Biochemist: Two sequences first, with residues numbered straight along each chain. The target is maltose O-acetyltransferase from Desulfovibrionaceae, possibly one domain of it.
Target: MIGPNVVMDTSRHNDARADIPMREQGMTYAPITIEDDVWIGANVVITSGVNIGHGSIIGAGAVVVRDIPPFSVAVGVPCRVVRKRLDGE
The binder is an antibody Fv, with heavy chain HC and light chain LC.
Starting design: VH: QVQLQQSGAELVKPGASVKLSCTPSGFLLTAILLQWVKQRPEQGLEWIGRIRPDIGIIKYDPKFQGKATITADTSSNTAYLQLSSLTSEDTAVYYCASGLNENNPTSPFRYWGQGTTVTVSS VL: DIEMTQSPSSLGVSVGEKVTMSCKSSQNLYDDDNVSNALAWYQQKPGQSPKLLIYWAIYRYSGVPDRFTGTGSGTDFTLTISSVKAEDLAVYYCQQNSEETSTFGAGTKLELK

A model of the two together, with the target as the first chain:
Amino acid sequence: MIGPNVVMDTSRHNDARADIPMREQGMTYAPITIEDDVWIGANVVITSGVNIGHGSIIGAGAVVVRDIPPFSVAVGVPCRVVRKRLDGE
Amino acid sequence: QVQLQQSGAELVKPGASVKLSCTPSGFLLTAILLQWVKQRPEQGLEWIGRIRPDIGIIKYDPKFQGKATITADTSSNTAYLQLSSLTSEDTAVYYCASGLNENNPTSPFRYWGQGTTVTVSS
Amino acid sequence: DIEMTQSPSSLGVSVGEKVTMSCKSSQNLYDDDNVSNALAWYQQKPGQSPKLLIYWAIYRYSGVPDRFTGTGSGTDFTLTISSVKAEDLAVYYCQQNSEETSTFGAGTKLELK
Repeated sequence: MIGPNVVMDTSRHNDARADIPMREQGMTYAPITIEDDVWIGANVVITSGVNIGHGSIIGAGAVVVRDIPPFSVAVGVPCRVVRKRLDGE
Repeated sequence: QVQLQQSGAELVKPGASVKLSCTPSGFLLTAILLQWVKQRPEQGLEWIGRIRPDIGIIKYDPKFQGKATITADTSSNTAYLQLSSLTSEDTAVYYCASGLNENNPTSPFRYWGQGTTVTVSS
Repeated sequence: DIEMTQSPSSLGVSVGEKVTMSCKSSQNLYDDDNVSNALAWYQQKPGQSPKLLIYWAIYRYSGVPDRFTGTGSGTDFTLTISSVKAEDLAVYYCQQNSEETSTFGAGTKLELK
């Protein structure tokens, strides 16, 4: 289940070189993977290449820049795991 | 659709060097941490090191310092493993592997290349 | 350096048997940021690349049959196959992943009788 106003951005400007402008460094991309039984709250941003593991819950307003393990409750900016779901929840 | 394509088998002489390649498809090299793994015949997996290609940061297992050189060419979307001063101990299959996000050094290796066989013979 | 020790080195079984194999780490693998243990299990069949089976110690990767179960925490981990099939002939590797290094165990070879 995915809440309203969720942004999934599979691409971004490269920024690794500080000695040249970002617009001159090109882009990167990787697909985003949302596994089964994931609940995503409203106003969440998910960036390139992120995998959200099965059974996880992403709190509203989170910015997900790293993979989230299965059965995790993750919130915030940047999004971090705060607890695990229990079996059978 | 997501794949890591590796270069073909190599037959090389002792003392020489070899350079192996790994090219992603379905994503860009700048999006990932690209890992290299060695497997000698009938032996286990050994992590060689990894590169974060967008910033050029490389980490090696100390065992491979001086033996292996990991590089990347983002314009050709290809990572490389160079092995120097080859001996019979370097005869192995070499894999590249990765996840899809550069921020996750503790995440597992979800994608593996098909492997490149290097044979060092006199 | 983190050492990974797998046992047994090889194991002969019949189809339908329950199999367990052990992986021990020289250091605690609990990752506070992910509230999970940074331990993976891979299956490698003859002539093939390794395939991810279990990640974060206890979760099956996509497409992995439910006969495969990972358990354990901290330093002691176990892979269980509840009812072995002929297609499970492989070497099984555990792996730790940290900020600085990655380390594989030596592997457990599963052989069918």
Where does it sit?

Structural biologist: On strands and loops of the target. HC covers Arg12, Thr28 to Pro31, and the loops around Ser48 to Asn51 and Val65 to Asp67. CDR-H1 lies along the Thr28 strand, CDR-H3 reaches into the loops, and HC Asp54 and HC Glu102 form salt bridges with target Arg12. LC covers Pro69 to Phe71 and the strand from Val81 to Lys84. Everything here, structures and verdicts alike, comes from computation; no binding has been measured.

Biochemist: Start with LC W56R. Trp56, in CDR-L2, lies against target Pro69. Rate the change: helps, hurts, or neutral?

Structural biologist: Hurts, and the predicted loss is large. The model can no longer place Arg56 reliably against the target. A likely reason is that a flexible, charged chain is a poor substitute for a broad aromatic ring beside a proline. The starting design remains the best design so far.

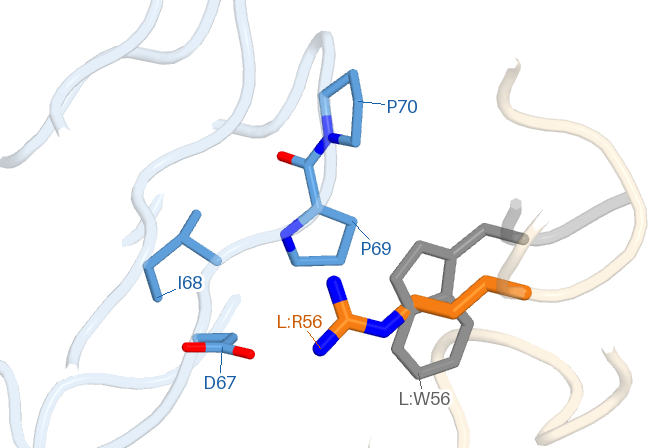
Close-up of LC W56R, with the old side chain in gray, the new one in orange, and target Asp67, Ile68, Pro69 and Pro70 in blue. Dashes in these pictures mark polar contacts in a single prediction; the text follows the consensus of the predictions, so the two can differ.

Biochemist: Next, HC L28M + LC Y59F. Leu28, in CDR-H1, touches target Thr28 and Tyr29 and shares a backbone-to-backbone hydrogen bond with Tyr29. Tyr59, in CDR-L2, touches Pro70 and Phe71 and hydrogen-bonds to Lys84. What is the effect on binding to the target?

Structural biologist: Positive, by prediction. Met28 keeps every contact of Leu28. Phe59 keeps Pro70 and Phe71, and now touches Lys84 without the hydrogen bond. Nearby, HC Ala31 loses a backbone hydrogen bond to Thr28. These contacts don't explain the gain, and the two changes can't be separated. Both carry forward in the new best design so far.

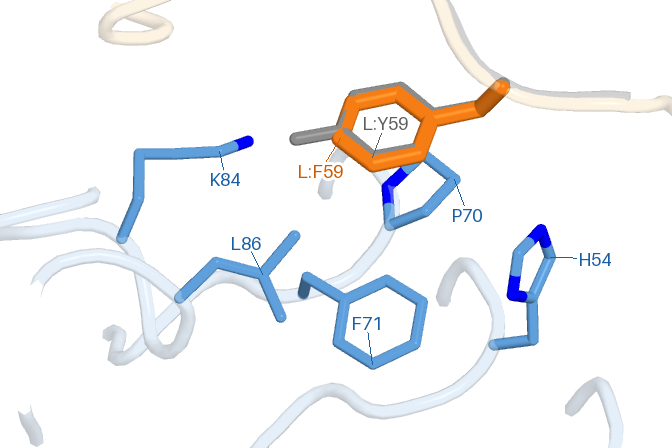
Close-up of LC Y59F, with target His54, Pro70, Phe71, Lys84 and Leu86.

Biochemist: Now LC N34T + LC F59Y. Asn34, in CDR-L1, touches target Pro69; Phe59 touches Pro70, Phe71 and Lys84. Could this pair cost the binder some of its grip on the target?

Structural biologist: No, the predicted grip stays about as before. Thr34 still meets Pro69. Tyr59 keeps Pro70 and Phe71 but not Lys84. Position 59 has an aromatic ring either way, which may be why little shifts, though two opposing effects could also cancel. Neither change is kept.

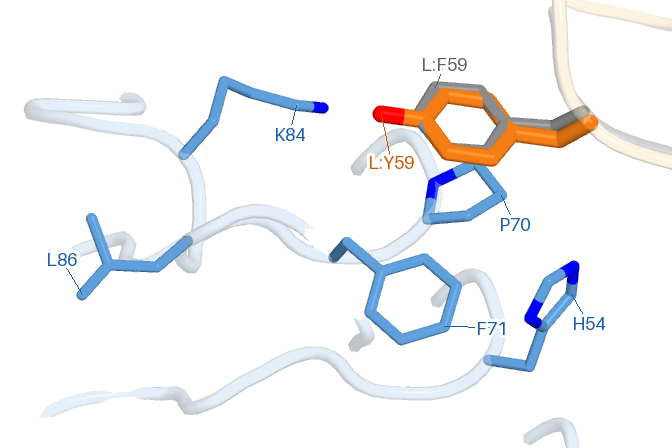
Close-up of LC F59Y, with target His54, Pro70, Phe71, Lys84 and Leu86.

Biochemist: LC S36T, then. Ser36, in CDR-L1, hydrogen-bonds to target Lys84. Is this variant an upgrade or a downgrade?

Structural biologist: A downgrade, by prediction. Thr36 touches Pro69 instead, and the hydrogen bond to Lys84 is gone. LC Phe59 also loses Lys84, and HC Asn101 loses Gly49. Losing that polar link probably matters. The change is dropped.

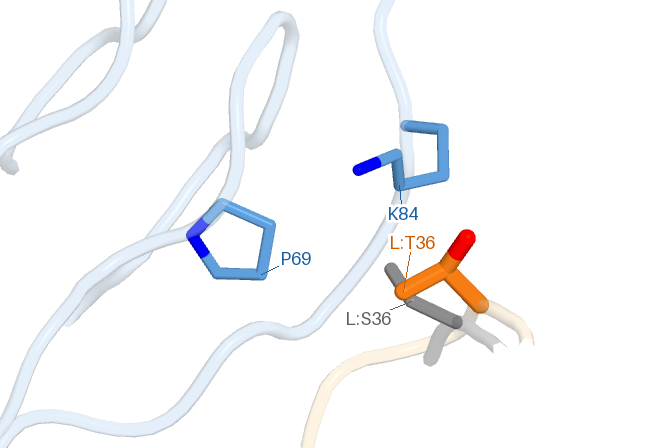
Close-up of LC S36T, with target Pro69 and Lys84.

Biochemist: HC L100R + LC Y61E. Leu100, in CDR-H3, touches target Pro31 and Gly49. Tyr61, in CDR-L2, only grazes target Glu35. Would the pair likely compromise the hold of the binder on the target?

Structural biologist: Yes, the hold is predicted to weaken. Arg100 leaves Pro31 and Gly49 for Asn51, and Glu61 finds no lasting partner. HC Phe27 loses Ala30, HC Met28 its backbone bond to Tyr29, and HC Asn101 its bond to the backbone of Val65. LC Asp33 gains a salt bridge with Arg80, which evidently doesn't compensate. The lost nonpolar contact at HC 100 is a plausible cause, but the pair doesn't prove it. The best design so far stands.

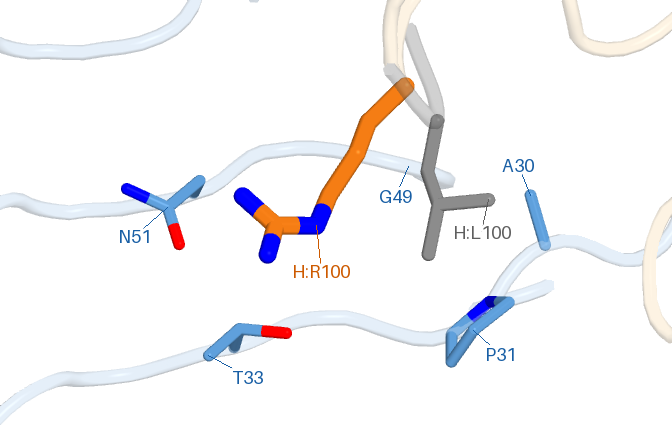
Close-up of HC L100R, with target Ala30, Pro31, Thr33, Gly49 and Asn51.

Biochemist: HC N101L, alone. Asn101, in CDR-H3, hydrogen-bonds to the backbone of target Ser48 and Val65 and touches Gly49. Helps, hurts, or neutral?

Structural biologist: Hurts, with a large predicted loss. Leu101 has no dependable position in the model. Its side chain can't form hydrogen bonds, so both links to the target's backbone have to go, which probably accounts for much of the damage. Asn101 stays.

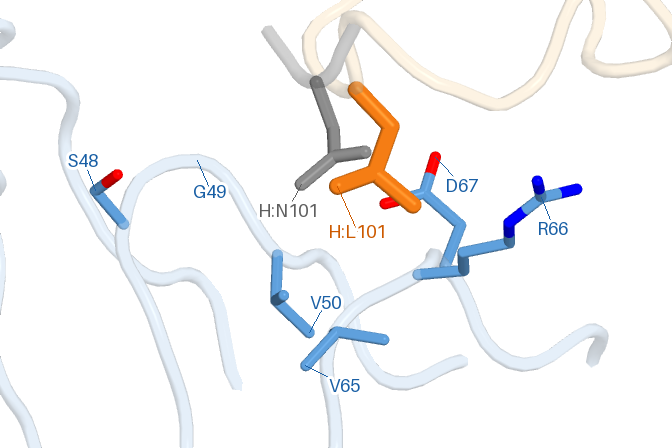
Close-up of HC N101L, with target Ser48, Gly49, Val50, Val65, Arg66 and Asp67.

Biochemist: HC L100R + LC R60D. Leu100 is again against Pro31 and Gly49, and Arg60, in CDR-L2, is at the fringe near target His54. The effect on binding?

Structural biologist: Negative, and strongly so by prediction. Neither new residue can be placed with any certainty. Putting a charge where Leu100 makes nonpolar contact may again be part of the problem, but the share due to R60D is unknown. Both changes are discarded.

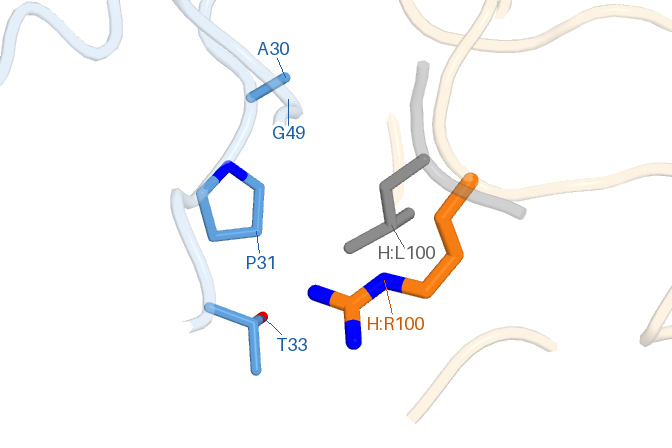
Close-up of HC L100R, with target Ala30, Pro31, Thr33 and Gly49.

Biochemist: Then LC R60S by itself, at that same fringe near His54. Could it cost the binder some of its grip?

Structural biologist: No, the predicted grip is about unchanged. Ser60 makes the same marginal approach to His54, though HC Asn101 loses its touch on Gly49. Arg60 had little contact to lose, which probably explains the result. The best design so far keeps Arg60.

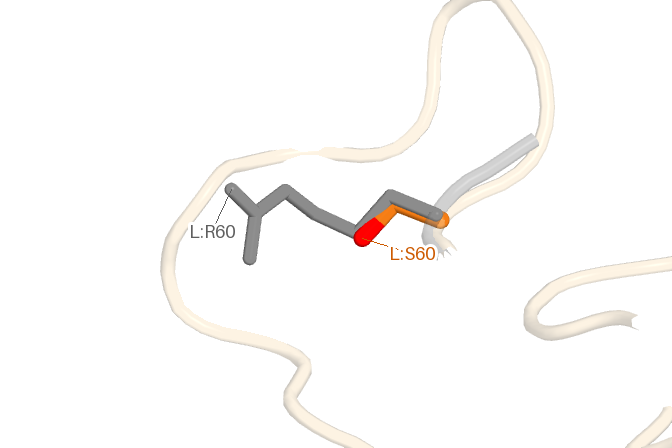
Close-up of LC R60S, where no target residue is close enough to be drawn.

Biochemist: LC V35L + LC Y55E. Val35, in CDR-L1, touches target Val81 and Lys84. Tyr55, a framework residue, hydrogen-bonds to target Glu35 and touches Pro70. Upgrade or downgrade?

Structural biologist: An upgrade, by prediction. Leu35 now touches Val81, Val82, Arg83 and Lys84, while Glu55 gives up Tyr55's contacts and sits near target Glu35, like charge facing like. The larger nonpolar side chain at LC 35 plausibly helps, but the changes came together, so neither earns sole credit. Both carry forward in the new best design so far.

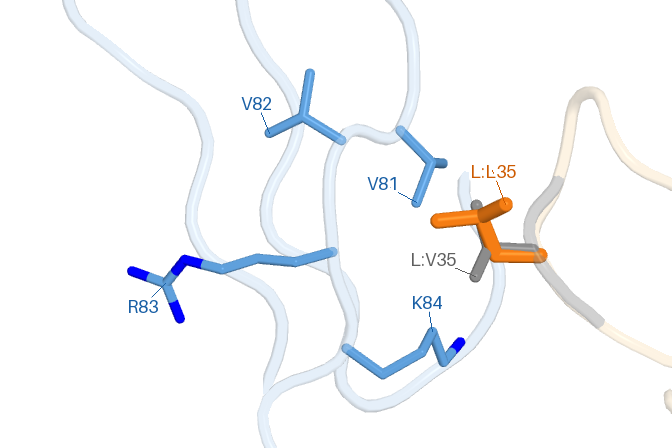
Close-up of LC V35L, with target Val81, Val82, Arg83 and Lys84.

Biochemist: HC I55P. Ile55, in CDR-H2, just reaches target Ala16. Would the change likely compromise the hold?

Structural biologist: Unlikely; the hold is predicted to stay about the same. Pro55 makes the same slight contact with Ala16. HC Asp54 comes near target Asp15, an unfavorable pairing of like charges, and HC Asn101 loses Gly49. With so little contact at HC 55, one small nonpolar side chain probably serves as well as another. Ile55 is retained.

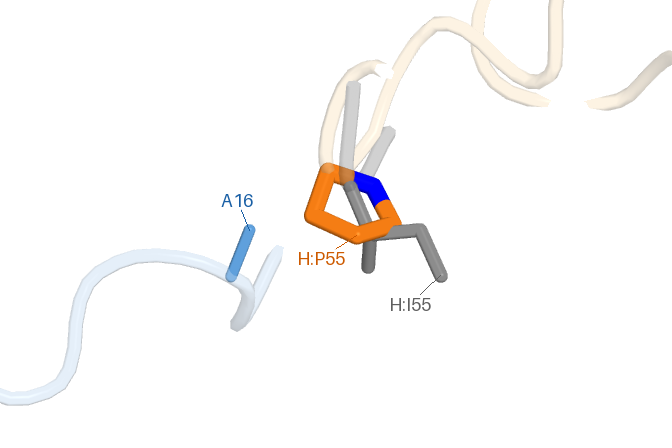
Close-up of HC I55P, with target Ala16.

Biochemist: HC G26Y + HC T30Y, both in CDR-H1. Gly26 lies at the margin of target Tyr29 and Pro31, and Thr30 hydrogen-bonds to Thr28. Helps, hurts, or neutral?

Structural biologist: Neutral, by prediction. Tyr26 adds little. Tyr30 touches Asn14, Ala16 and Thr28, and hydrogen-bonds to Asp15 and to the backbone of Asp15 and Ala16. But HC Asp54 loses its salt bridge with Arg12, and HC Asn101 loses Val50. Those losses may offset the new contacts. Neither tyrosine is kept.

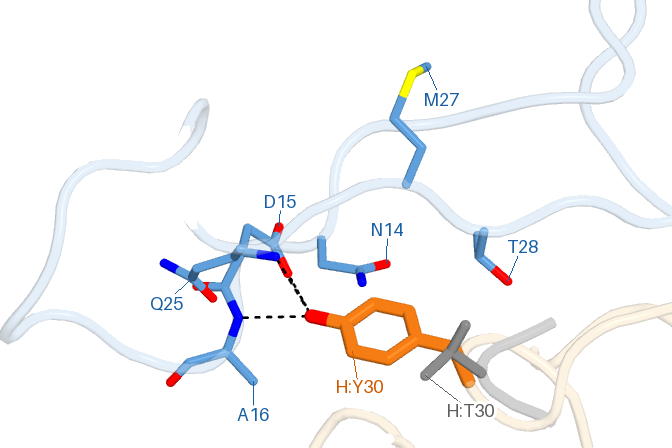
Close-up of HC T30Y, with target Asn14, Asp15, Ala16, Gln25, Met27 and Thr28.

Biochemist: HC N103G + LC D33E. Asn103, in CDR-H3, hydrogen-bonds to the backbone of target Val65, and its own backbone bonds to Arg66. Asp33, in CDR-L1, forms salt bridges with Arg66 and Arg80. The effect?

Structural biologist: Neutral, by prediction. Gly103 keeps the backbone bond to Arg66 but has no side chain to reach Val65. Glu33 keeps both salt bridges, as expected when one acid replaces another. HC Asn104 loses its bond to the backbone of Asp67. The pair leaves open whether a small loss and a small gain cancel. The best design so far is unchanged.

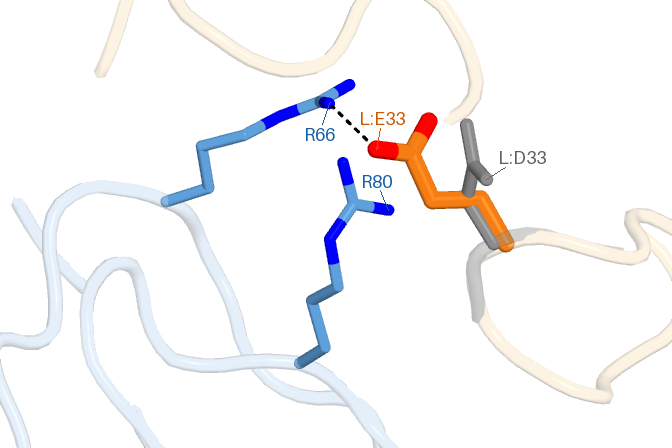
Close-up of LC D33E, with target Arg66 and Arg80.

Biochemist: HC N104S. Asn104, in CDR-H3, touches target Arg66 and Asp67 and hydrogen-bonds to both the backbone and the side chain of Asp67. Could the change cost some grip?

Structural biologist: No, the grip is predicted to tighten. Ser104 still touches Asp67 and bonds to its backbone, but gives up Arg66 and the bond to Asp67's side chain. The contacts shrink, so they don't explain the gain. As a single change, it does earn the credit, and Ser104 joins the new best design so far.

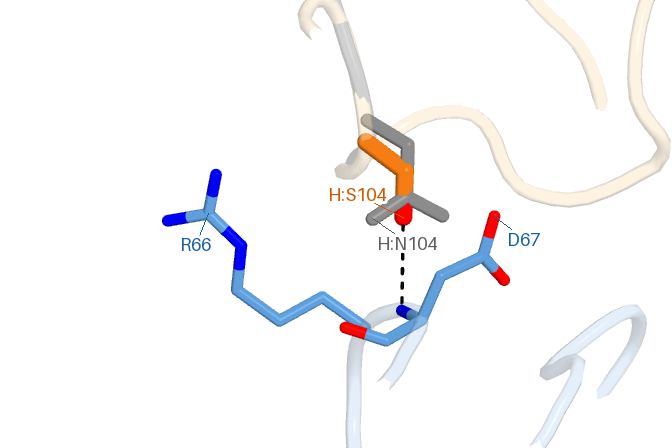
Close-up of HC N104S, with target Arg66 and Asp67.

Biochemist: HC G26P + LC F59L. Gly26 is still marginal, near Tyr29 and Pro31; Phe59 touches His54, Pro70 and Phe71. Upgrade or downgrade?

Structural biologist: A downgrade, and a large one by prediction. Leu59 keeps Pro70 and Phe71 but loses His54. Pro26 only brushes Tyr29, and LC Ser36 loses Pro69. Losing the aromatic ring could hurt, and so could a rigid proline in CDR-H1; the pair can't say which. Both changes are dropped.

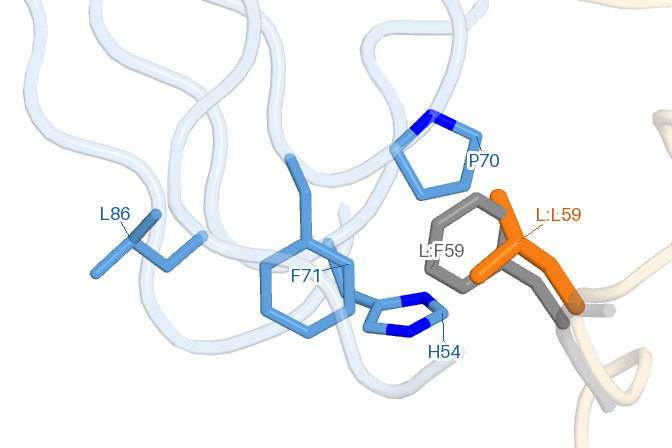
Close-up of LC F59L, with target His54, Pro70, Phe71 and Leu86.

Biochemist: HC N101F. Asn101 still bonds to the backbone of Ser48 and Val65, and touches Gly49 and Val50. Would Phe likely compromise the hold?

Structural biologist: Yes, severely, by prediction. Phe101 touches Pro31 and Gly49, but both hydrogen bonds are lost. The disturbance spreads: HC Leu100 loses Pro31, HC Phe27 loses Ala30, and HC Arg52 comes near Arg12, like charge to like. As with Leu101, a side chain unable to hydrogen-bond is the likely fault. Asn101 stays.

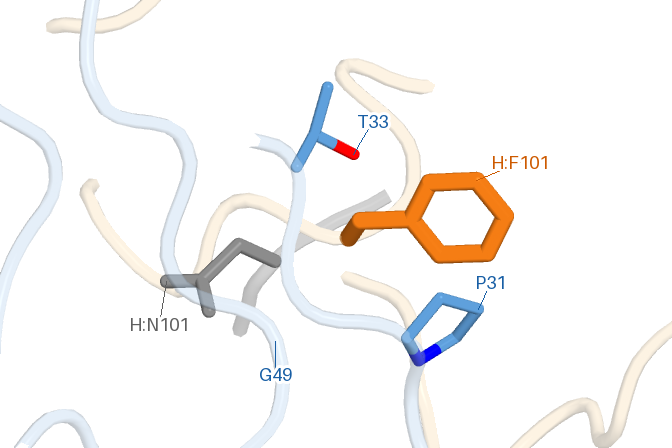
Close-up of HC N101F, with the old binder laid onto the new pose and target Pro31, Thr33 and Gly49.

Biochemist: HC L100S + HC S104N. Leu100 touches Pro31 and Gly49; Ser104 touches Asp67 and bonds to its backbone. Helps, hurts, or neutral?

Structural biologist: Hurts, with a large predicted loss. Ser100 leaves Pro31 and Gly49 and merely skirts Asp67. Asn104 regains Arg66 and keeps Asp67. S104N undoes a favorable change, so it may contribute, and a small polar side chain at HC 100 probably adds to the loss. Neither is adopted.

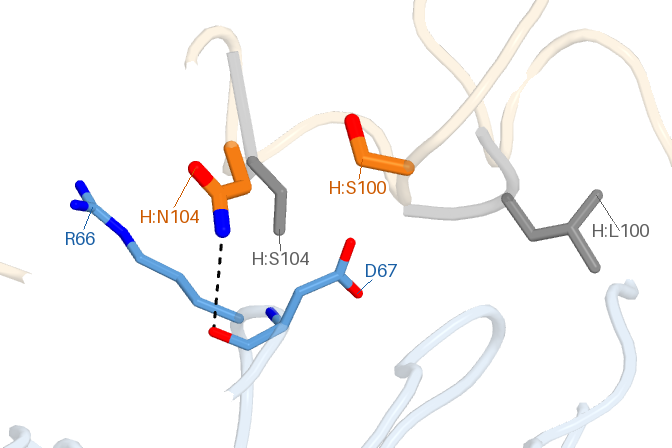
Close-up of HC L100S + HC S104N, with the old binder laid onto the new pose and target Arg66 and Asp67.

Biochemist: HC T30S + LC D33Y. Thr30 touches and hydrogen-bonds to target Thr28. Asp33 is now only at the edge of Arg66 and Val81. The effect?

Structural biologist: Neutral, by prediction. Ser30 keeps the hydrogen bond, as its hydroxyl allows, and loses the other contact. Tyr33 touches Arg66 and Arg80. Small exchanges like these may simply balance. The best design so far keeps Thr30 and Asp33.

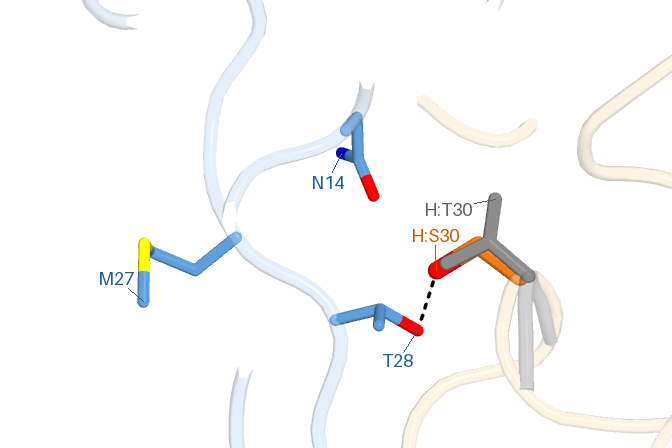
Close-up of HC T30S, with target Asn14, Met27 and Thr28.

Biochemist: HC L100T + LC L35M. Leu100 touches Pro31 and Gly49; Leu35 touches Val81, Val82, Arg83 and Lys84. Could this cost some grip?

Structural biologist: Yes, the predicted grip loosens. Thr100 keeps Gly49 and bonds to its backbone, but loses Pro31. Met35 keeps all four of Leu35's contacts. HC Asn101 loses its bond to Val65's backbone. Suspicion falls on the less nonpolar side chain at HC 100, though the pair doesn't settle it. Both changes are rejected.

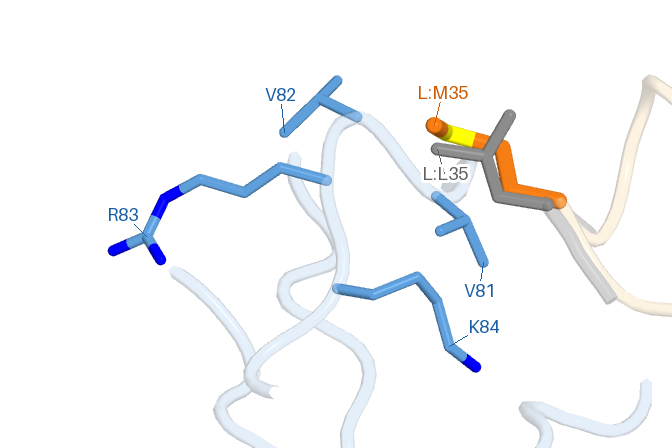
Close-up of LC L35M, with target Val81, Val82, Arg83 and Lys84.

Biochemist: So which design ends up best?

Structural biologist: The one carrying HC L28M, HC N104S, LC V35L, LC Y55E and LC Y59F. It is predicted to be far better than the starting design.
Final design: VH: QVQLQQSGAELVKPGASVKLSCTPSGFMLTAILLQWVKQRPEQGLEWIGRIRPDIGIIKYDPKFQGKATITADTSSNTAYLQLSSLTSEDTAVYYCASGLNENSPTSPFRYWGQGTTVTVSS VL: DIEMTQSPSSLGVSVGEKVTMSCKSSQNLYDDDNLSNALAWYQQKPGQSPKLLIEWAIFRYSGVPDRFTGTGSGTDFTLTISSVKAEDLAVYYCQQNSEETSTFGAGTKLELK

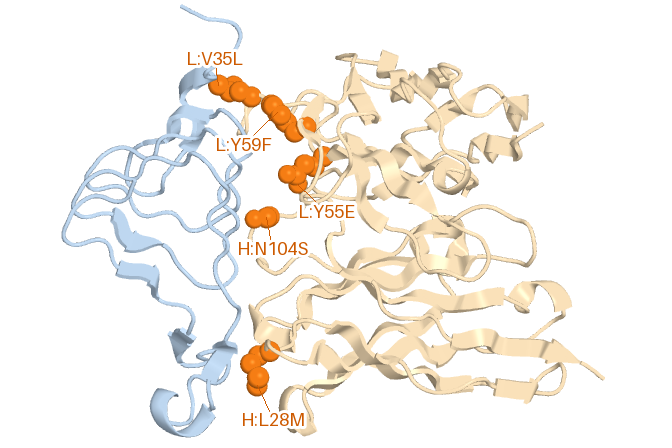
The whole final complex, with the target in pale blue, the binder in pale orange, and the side chains that differ from the start as orange spheres.

Biochemist: What does this target want from a binder?

Structural biologist: The clearest demand is at HC 101. The predictions favor Asn, which hydrogen-bonds to the backbone of Ser48 and Val65; Leu and Phe each fail badly alone. Beside it, HC 100 seems to want a nonpolar side chain against Pro31 and Gly49. Arg, Ser and Thr all appear in losing designs, though always with a second change. At HC 104, Ser is favored over Asn next to Asp67, for reasons the contacts don't show.

On LC, position 56 favors Trp over Arg against Pro69, and position 36 favors Ser over Thr, probably for its bond to Lys84. Position 59 takes Phe or Tyr beside Pro70 and Phe71; Leu is doubtful, having been tried only with HC G26P. At LC 35, Leu covers the Val81 to Lys84 strand well, but its benefit can't be separated from that of Y55E.

HC Asp54 and HC Glu102 both pair with Arg12 in the final model. That suits their charge, but neither was varied. There is more freedom at HC 55 and LC 60, where Pro and Ser are tolerated, and probably at HC 30 and LC 33, where paired changes come out even.

What to avoid, then, is a nonpolar side chain at HC 101, a charge at LC 56, and probably a charged or small polar one at HC 100. And don't judge by the number of contacts alone: N104S loses some and is still predicted to bind better.